# Design review: a nanobody against a Desulfosporosinus 3D domain-containing protein

Target, possibly one domain of the full protein: MGGLRPNLVVLFDTLPIGARVIVGTDSSEWVGNYGGVIDGVLFLTNARLFSNVGNPIDGIQSVVRIPIINLQYVSY

Starting nanobody (VHH): EVQLVESGGGLVQAGGSLGLSCSASGLTSSDYFMGWYRQAPGKQREFVARINSFGRTRYADTVKGRFTISRDNAKNTVYLQMNSLKPEDTAVYYCSSVDFYPDRYWGQGTLVTVSS

Co-folded model of the target and the binder:
Amino acid sequence: MGGLRPNLVVLFDTLPIGARVIVGTDSSEWVGNYGGVIDGVLFLTNARLFSNVGNPIDGIQSVVRIPIINLQYVSY
Amino acid sequence: EVQLVESGGGLVQAGGSLGLSCSASGLTSSDYFMGWYRQAPGKQREFVARINSFGRTRYADTVKGRFTISRDNAKNTVYLQMNSLKPEDTAVYYCSSVDFYPDRYWGQGTLVTVSS
């Protein structure tokens, strides 16, 4: 149960670089700035990972790479 | 310092409605997300609804069609209208925000009890 991949491709084609996003994976979510998609991989800058209960898991990271196939939702 | 204060919780019968509000202070403007999570007894806290500064929303599947999140940017306040309530909606509801850095902030929570 997740978002549709065609919808995510269209979304990422229209997001401006730097837009603040929250992207969800299986049990956690990243908050960061949209840095583009290359070969099915989402790039986020200035990003931090939070658990599904909202606790930070790690510090802020300059660049994070997330395969789009792992995304369950995007808030923008 | 960021402070989030929820209100509106209480006891309601199944099928009823209840509105929650969350007043925020100390938040920076623009590009922030505000939202609601809930924690039922014996369960982990879970996402309920989220709204960005432009009014775009996202809902958990379990509440779609029944709950509506909204915000008043002039009052820096977010609302959660809960309709068609079920006993499974019983939980402490937490307001949350994420700022630009990003850091996440939480309110103290407001208890919603839905009796059958």

The site lay mostly on the target's strands. Target Val21, Ile22, Val31, Tyr73 and the terminal Tyr76 offered packing surface, while target Arg20, Glu29 and Arg48 supplied charges. The nanobody met it with all three CDR loops and part of its framework.

Every structure and binding effect here was computed rather than measured. Each candidate was compared with its parent, the best design up to that point. Numbering runs sequentially along each chain, not by an antibody scheme, and edited residues always belong to the binder.

## 1. Arg56 and Arg58

This candidate put glutamine in place of Arg56, which hydrogen-bonded to and lay against target Tyr76, and methionine in place of Arg58, which touched target Tyr73. The predicted consequence was that binding worsened sharply. No reliable pose emerged. Losing the Tyr76 contacts may have mattered, but the two edits could not be separated.

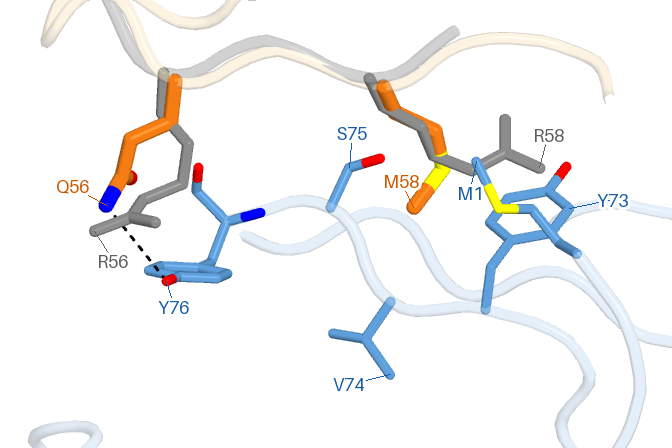
Glutamine at 56 and methionine at 58 near target Tyr73, Ser75 and Tyr76, with old side chains gray, new ones orange and target residues blue. These views use one predicted model apiece and draw its polar contacts as dashes; the description keeps to bonds found in a majority of the models.

## 2. Asp99

Alanine went in place of Asp99, a CDR3 residue that only grazed target Arg20. Where this edit was made, predicted affinity slipped. Alanine still grazed Arg20, but the backbones of binder Tyr101 and Pro102 lost their hydrogen bonds to target Asn46 and Arg48. The aspartate probably helped shape the loop.

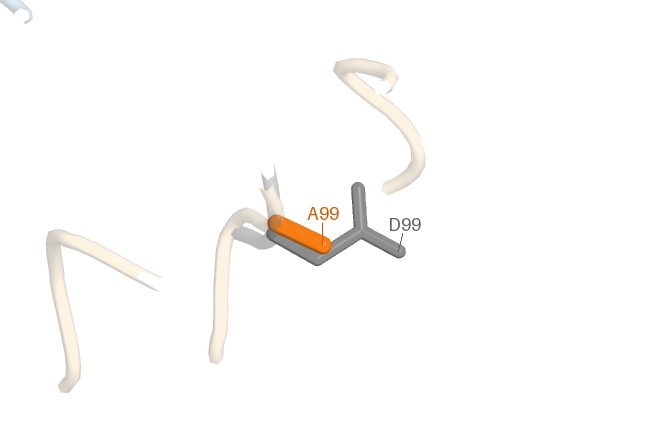
Alanine in place of Asp99, with no target residue near enough to draw.

## 3. Pro102

Tyrosine went in place of Pro102, which nestled against target Val31, Arg48 and Ile60 and made a backbone hydrogen bond to Arg48. The result was modelled as a looser binder than the parent. Its placement was uncertain. Proline restricts the backbone, and this version of CDR3 may have relied on that stiffness.

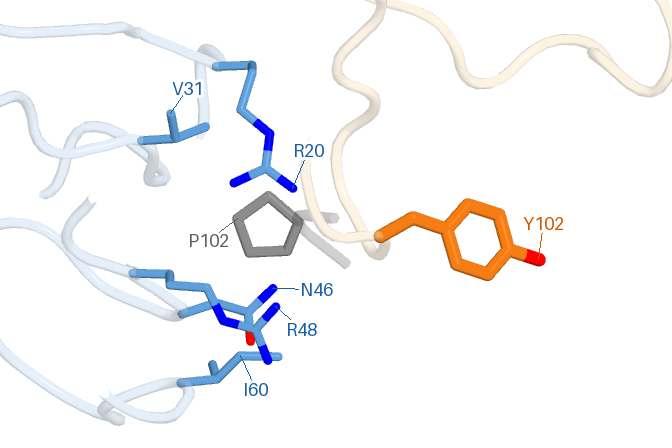
Tyrosine in place of Pro102, laid onto the parent's pose near target Val31, Arg48 and Ile60.

## 4. Phe33 and Arg50

The edits were glutamine in place of Phe33 and asparagine in place of Arg50. The phenylalanine lay against target Arg20, Val21, Ile22, Ser75 and Tyr76. The arginine touched target Ile22, formed a salt bridge with Glu29 and hydrogen-bonded to Ser75. For this variant, the interface was predicted to bind far worse. No dependable pose was found, plausibly because smaller amides could replace neither the ring's packing nor the charge.

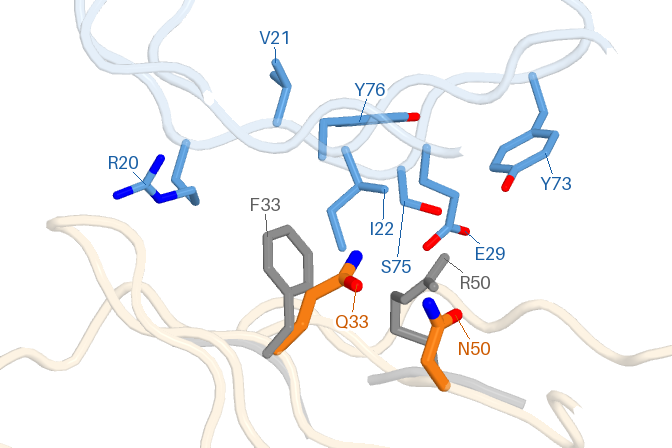
Glutamine at 33 and asparagine at 50 near target Ile22, Glu29 and Ser75.

## 5. Arg50 and Val98

Glutamine went in place of Arg50, the partner of target Ile22, Glu29 and Ser75, and isoleucine in place of Val98, which touched target Val31. With these edits, computed binding worsened. The nanobody docked differently, with glutamine skimming target Glu29, Val53 and Gly54 and isoleucine against target Phe50 and Pro56. Either the lost salt bridge or the added bulk could have moved it.

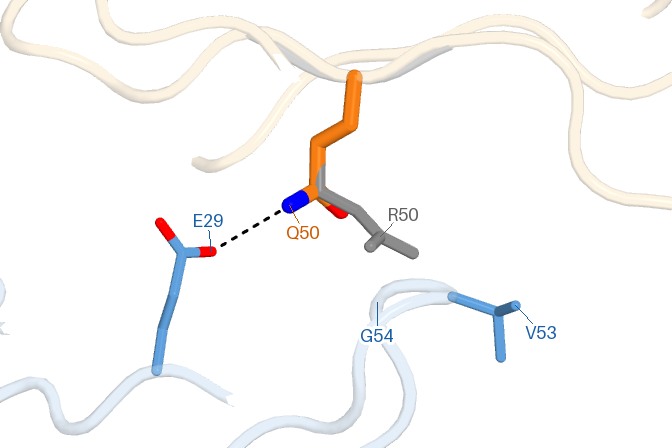
Glutamine in place of Arg50 near target Glu29, Val53 and Gly54, with the parent laid onto the new pose.

## 6. Phe33 and Arg58

Isoleucine went in place of Phe33, which covered the patch around target Ile22, and phenylalanine in place of Arg58, which touched target Tyr73. Where both edits were made, expected affinity fell steeply. The model could not place the binder convincingly. Branched isoleucine may have been a poor match for a flat ring, although neither edit was tested alone.

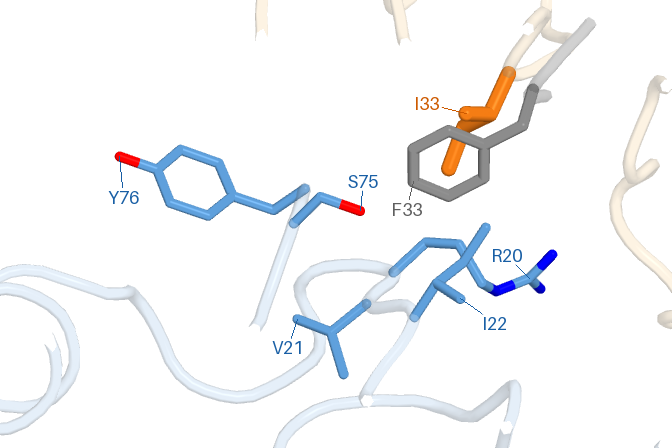
Isoleucine in place of Phe33 near target Val21, Ile22 and Tyr76.

## 7. Pro102

Leucine in place of Pro102 altered the residue facing target Val31, Arg48 and Ile60. This candidate was computed to be a much looser binder than the parent. It had no trustworthy pose, suggesting that hydrophobicity alone did not substitute for proline in this loop.

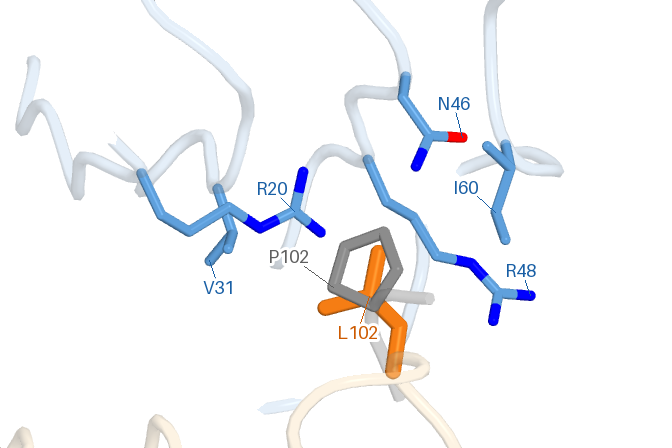
Leucine in place of Pro102 near target Val31, Arg48 and Ile60.

## 8. Arg56 and Arg104

Glutamine went in place of Arg56, the partner of target Tyr76, and tryptophan in place of Arg104, which formed a salt bridge with target Glu29 and touched Phe50 and Gly54. For this variant, the modelled interface bound worse. The pose was unresolved. Tryptophan cannot form a salt bridge, a likely cost, but the glutamine may have contributed too.

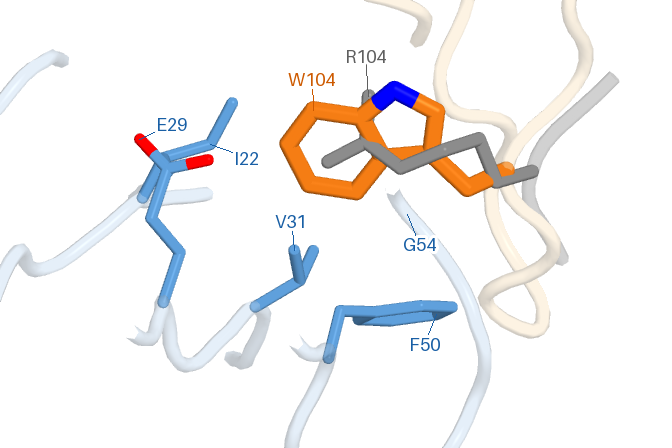
Tryptophan in place of Arg104 near target Glu29, Phe50 and Gly54.

## 9. Phe33 and Arg50

Alanine in place of Phe33 and histidine in place of Arg50 changed both residues that lay against target Ile22 and reached Ser75. In the prediction, binding worsened greatly. No firm pose resulted. Alanine presumably left a gap, and histidine, short and mostly neutral, seemed a poor partner for target Glu29.

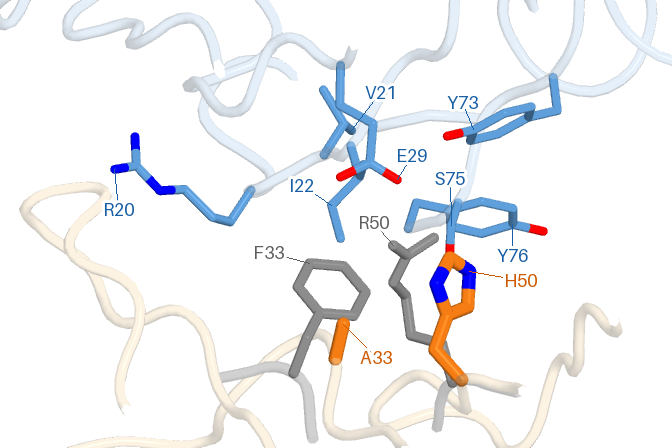
Alanine at 33 and histidine at 50 near target Ile22, Glu29 and Ser75.

## 10. Asp31

Glutamine went in place of Asp31, a CDR1 residue without lasting target contact. Where it was introduced, predicted affinity slipped. Glutamine found no regular partner either, and binder Val98 lost touch with target Val31. The contacts did not explain that distant effect. The starting design remained the parent.

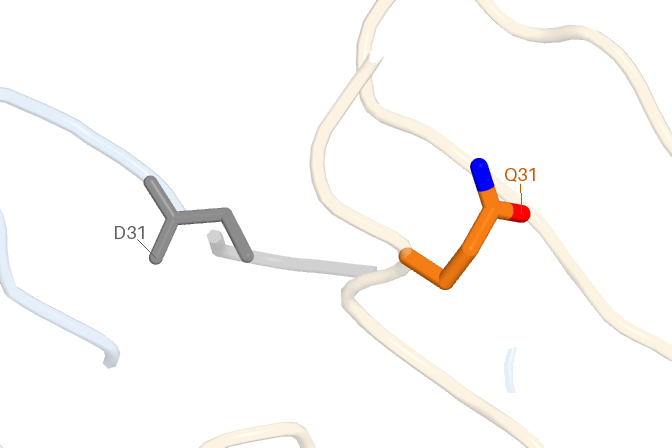
Glutamine in place of Asp31, with the parent laid onto the new pose and no target residue near enough to draw.

## 11. Arg58 and Phe100

Alanine went in place of Arg58, which touched target Tyr73, and aspartate in place of Phe100, whose backbone hydrogen-bonded to target Arg20. The result was predicted to be a tighter binder than the parent, and both edits were carried forward.

Alanine rested on target Ser75, and aspartate kept the backbone bond. Binder Tyr37, Phe47 and Tyr101 gained packing against target Glu29, Tyr73 and Ile60 respectively, while Tyr101 lost its bond to target Asn46. A smaller residue 58 may have made room for Phe47, and an acid may have suited the nearby target arginines, but neither edit could be credited alone.

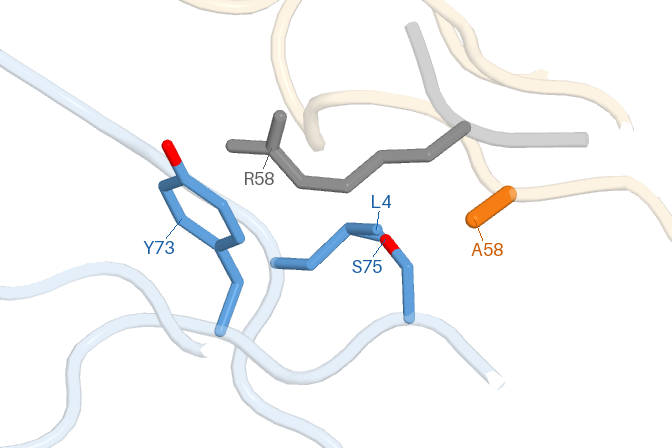
Alanine in place of Arg58 near target Leu4, Tyr73 and Ser75.

## 12. Ala58

Serine went in place of Ala58, which rested on target Ser75. For the serine variant, the interface was computed to bind better, and it became the parent. Serine kept the packing and added a hydrogen bond to Ser75. Its hydroxyl probably supplied the gain, reaching a polar partner with little extra bulk.

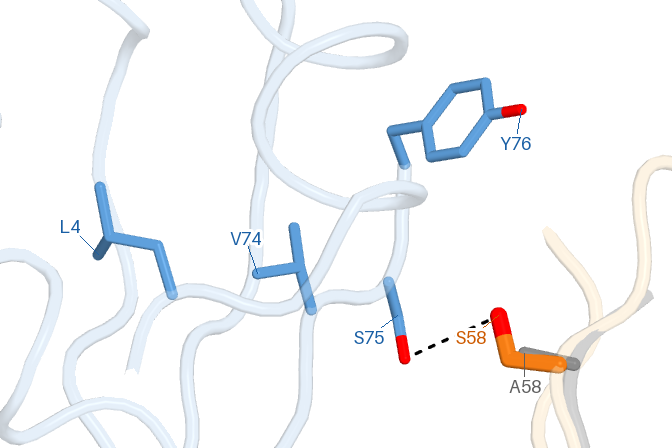
Serine in place of Ala58 near target Val74, Ser75 and Tyr76.

## 13. Pro102

Tyrosine in place of Pro102 was tried on this parent, where proline still met target Val31, Arg48 and Ile60. Predicted binding held, and the edit was not kept.

Tyrosine lay against target Val31, Gly32 and Asn46, hydrogen-bonded to target Asn33 and retained the backbone bond to Arg48. Binder Asp100 exchanged its backbone bond to target Arg20 for a salt bridge. However, binder Tyr101 left target Ile60, and binder Trp106 lost a bond to the backbone of target Val53. Gains and losses apparently cancelled. Compared with candidate 3, the intervening edits seemed to have made a ring tolerable here.

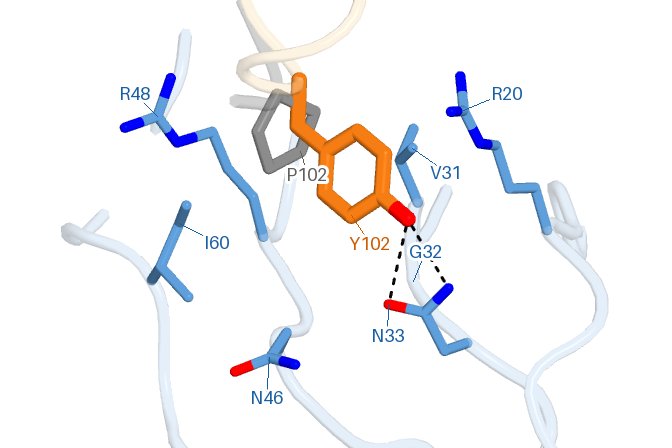
Tyrosine in place of Pro102 near target Val31, Gly32, Asn33 and Asn46.

## 14. Phe33 and Arg50

Tyrosine went in place of Phe33, on the patch around target Ile22, and glutamate in place of Arg50, which paired with target Glu29. Where these edits were made, modelled affinity dropped sharply. No credible pose remained. Repulsion between the two glutamates was a likely cause, leaving the effect of tyrosine unknown.

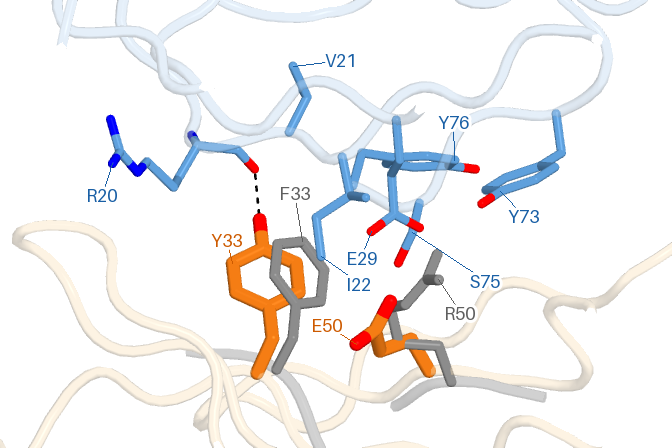
Tyrosine at 33 and glutamate at 50 near target Ile22, Glu29 and Ser75.

## 15. Pro102 and Arg104

Tyrosine in place of Pro102, beside target Val31, Arg48 and Ile60, came with lysine in place of Arg104, which engaged target Glu29 and Phe50. The candidate was expected to be about as tight a binder as the parent, which was retained.

Lysine preserved both the salt bridge and the packing, suggesting that either basic residue could serve. Tyrosine again met target Val31, Gly32, Asn33 and Arg48, and binder Asp100 again switched to a salt bridge. Binder Gln44 gained a hydrogen bond to target Asn52, perhaps offset by lost packing at binder Val98 and Tyr101.

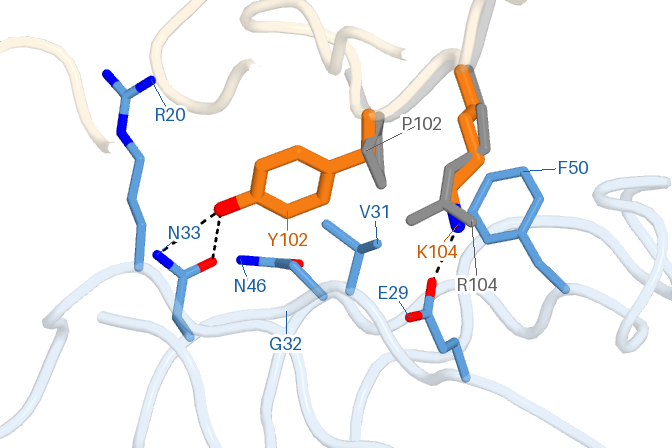
Tyrosine at 102 and lysine at 104 near target Glu29, Val31, Asn33 and Phe50.

## 16. Asp31 and Pro102

Glutamine went in place of Asp31, which had no regular target partner, and tryptophan in place of Pro102, which met target Val31, Arg48 and Ile60. For this variant, the interface was predicted to bind better, and both edits were carried forward.

Tryptophan kept proline's contacts, spread onto target Arg20 and Gly32, and hydrogen-bonded to the backbone of target Asn46. Binder Asp100 traded its backbone bond for a salt bridge with Arg20, while binder Val98 and Tyr101 lost their packing. Glutamine still made no lasting contact. The broad indole ring, with its hydrogen-bond donor, was the likelier source of the gain, but no candidate isolated it.

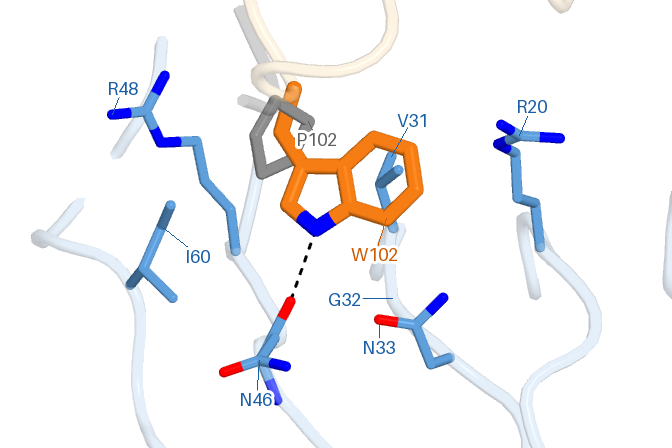
Tryptophan in place of Pro102 near target Arg20, Val31, Asn46 and Arg48.

## 17. Arg56

Tyrosine went in place of Arg56, which lay against and hydrogen-bonded to target Tyr76. With this edit, computed binding held, and the parent stayed. Tyrosine kept the packing without the hydrogen bond, so that bond seemed dispensable when a ring covered the surface.

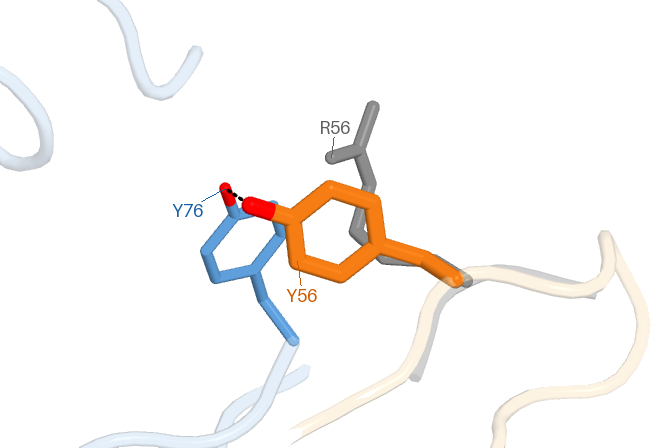
Tyrosine in place of Arg56 beside target Tyr76.

## 18. Asp100

Glutamate went in place of Asp100, the salt-bridge partner of target Arg20. Where this edit was made, predicted affinity was essentially preserved, and the parent was unchanged. The longer acid made no consistent target contact, which suggested that the salt bridge itself contributed little.

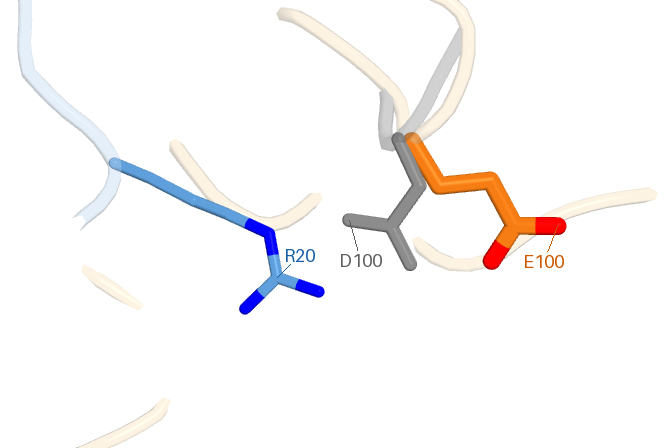
Glutamate in place of Asp100 near target Arg20.

## The final design and what the predictions favored

Candidate 16 was the best overall: EVQLVESGGGLVQAGGSLGLSCSASGLTSSQYFMGWYRQAPGKQREFVARINSFGRTSYADTVKGRFTISRDNAKNTVYLQMNSLKPEDTAVYYCSSVDDYWDRYWGQGTLVTVSS

It carried glutamine in place of Asp31, serine in place of Arg58, aspartate in place of Phe100 and tryptophan in place of Pro102. It was predicted to bind far better than the start, with a confidently modelled interface.

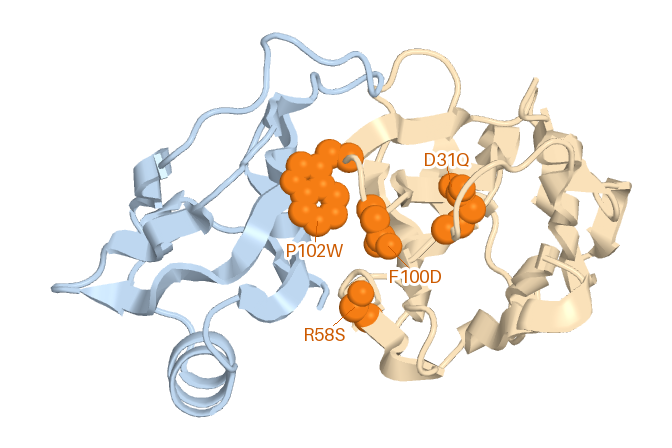
The final complex, with the target pale blue, the binder pale orange and side chains that differ from the start as orange spheres.

The predictions favored a core of binder Phe33 on the patch around target Ile22, and binder Arg50 paired with target Glu29. Every candidate that disturbed either fared worse, though always with two edits at once. Binder position 104 also faced Glu29 and appeared to accept arginine or lysine.

Around that core, the models preferred a small hydrogen-bonding serine at binder 58 against target Ser75, and accepted arginine or tyrosine at 56 against target Tyr76. In CDR3, they favored keeping Asp99, with either acid at 100 near target Arg20 and tryptophan at 102 over target Val31, although those last two gains each came with a second edit.

The predictions argued against removing the ring at binder 33, making 50 neutral or acidic, and dropping the charge at 104. They also disfavored tyrosine or leucine at 102 in the starting design. A ring there was tolerated only once positions 58 and 100 had changed.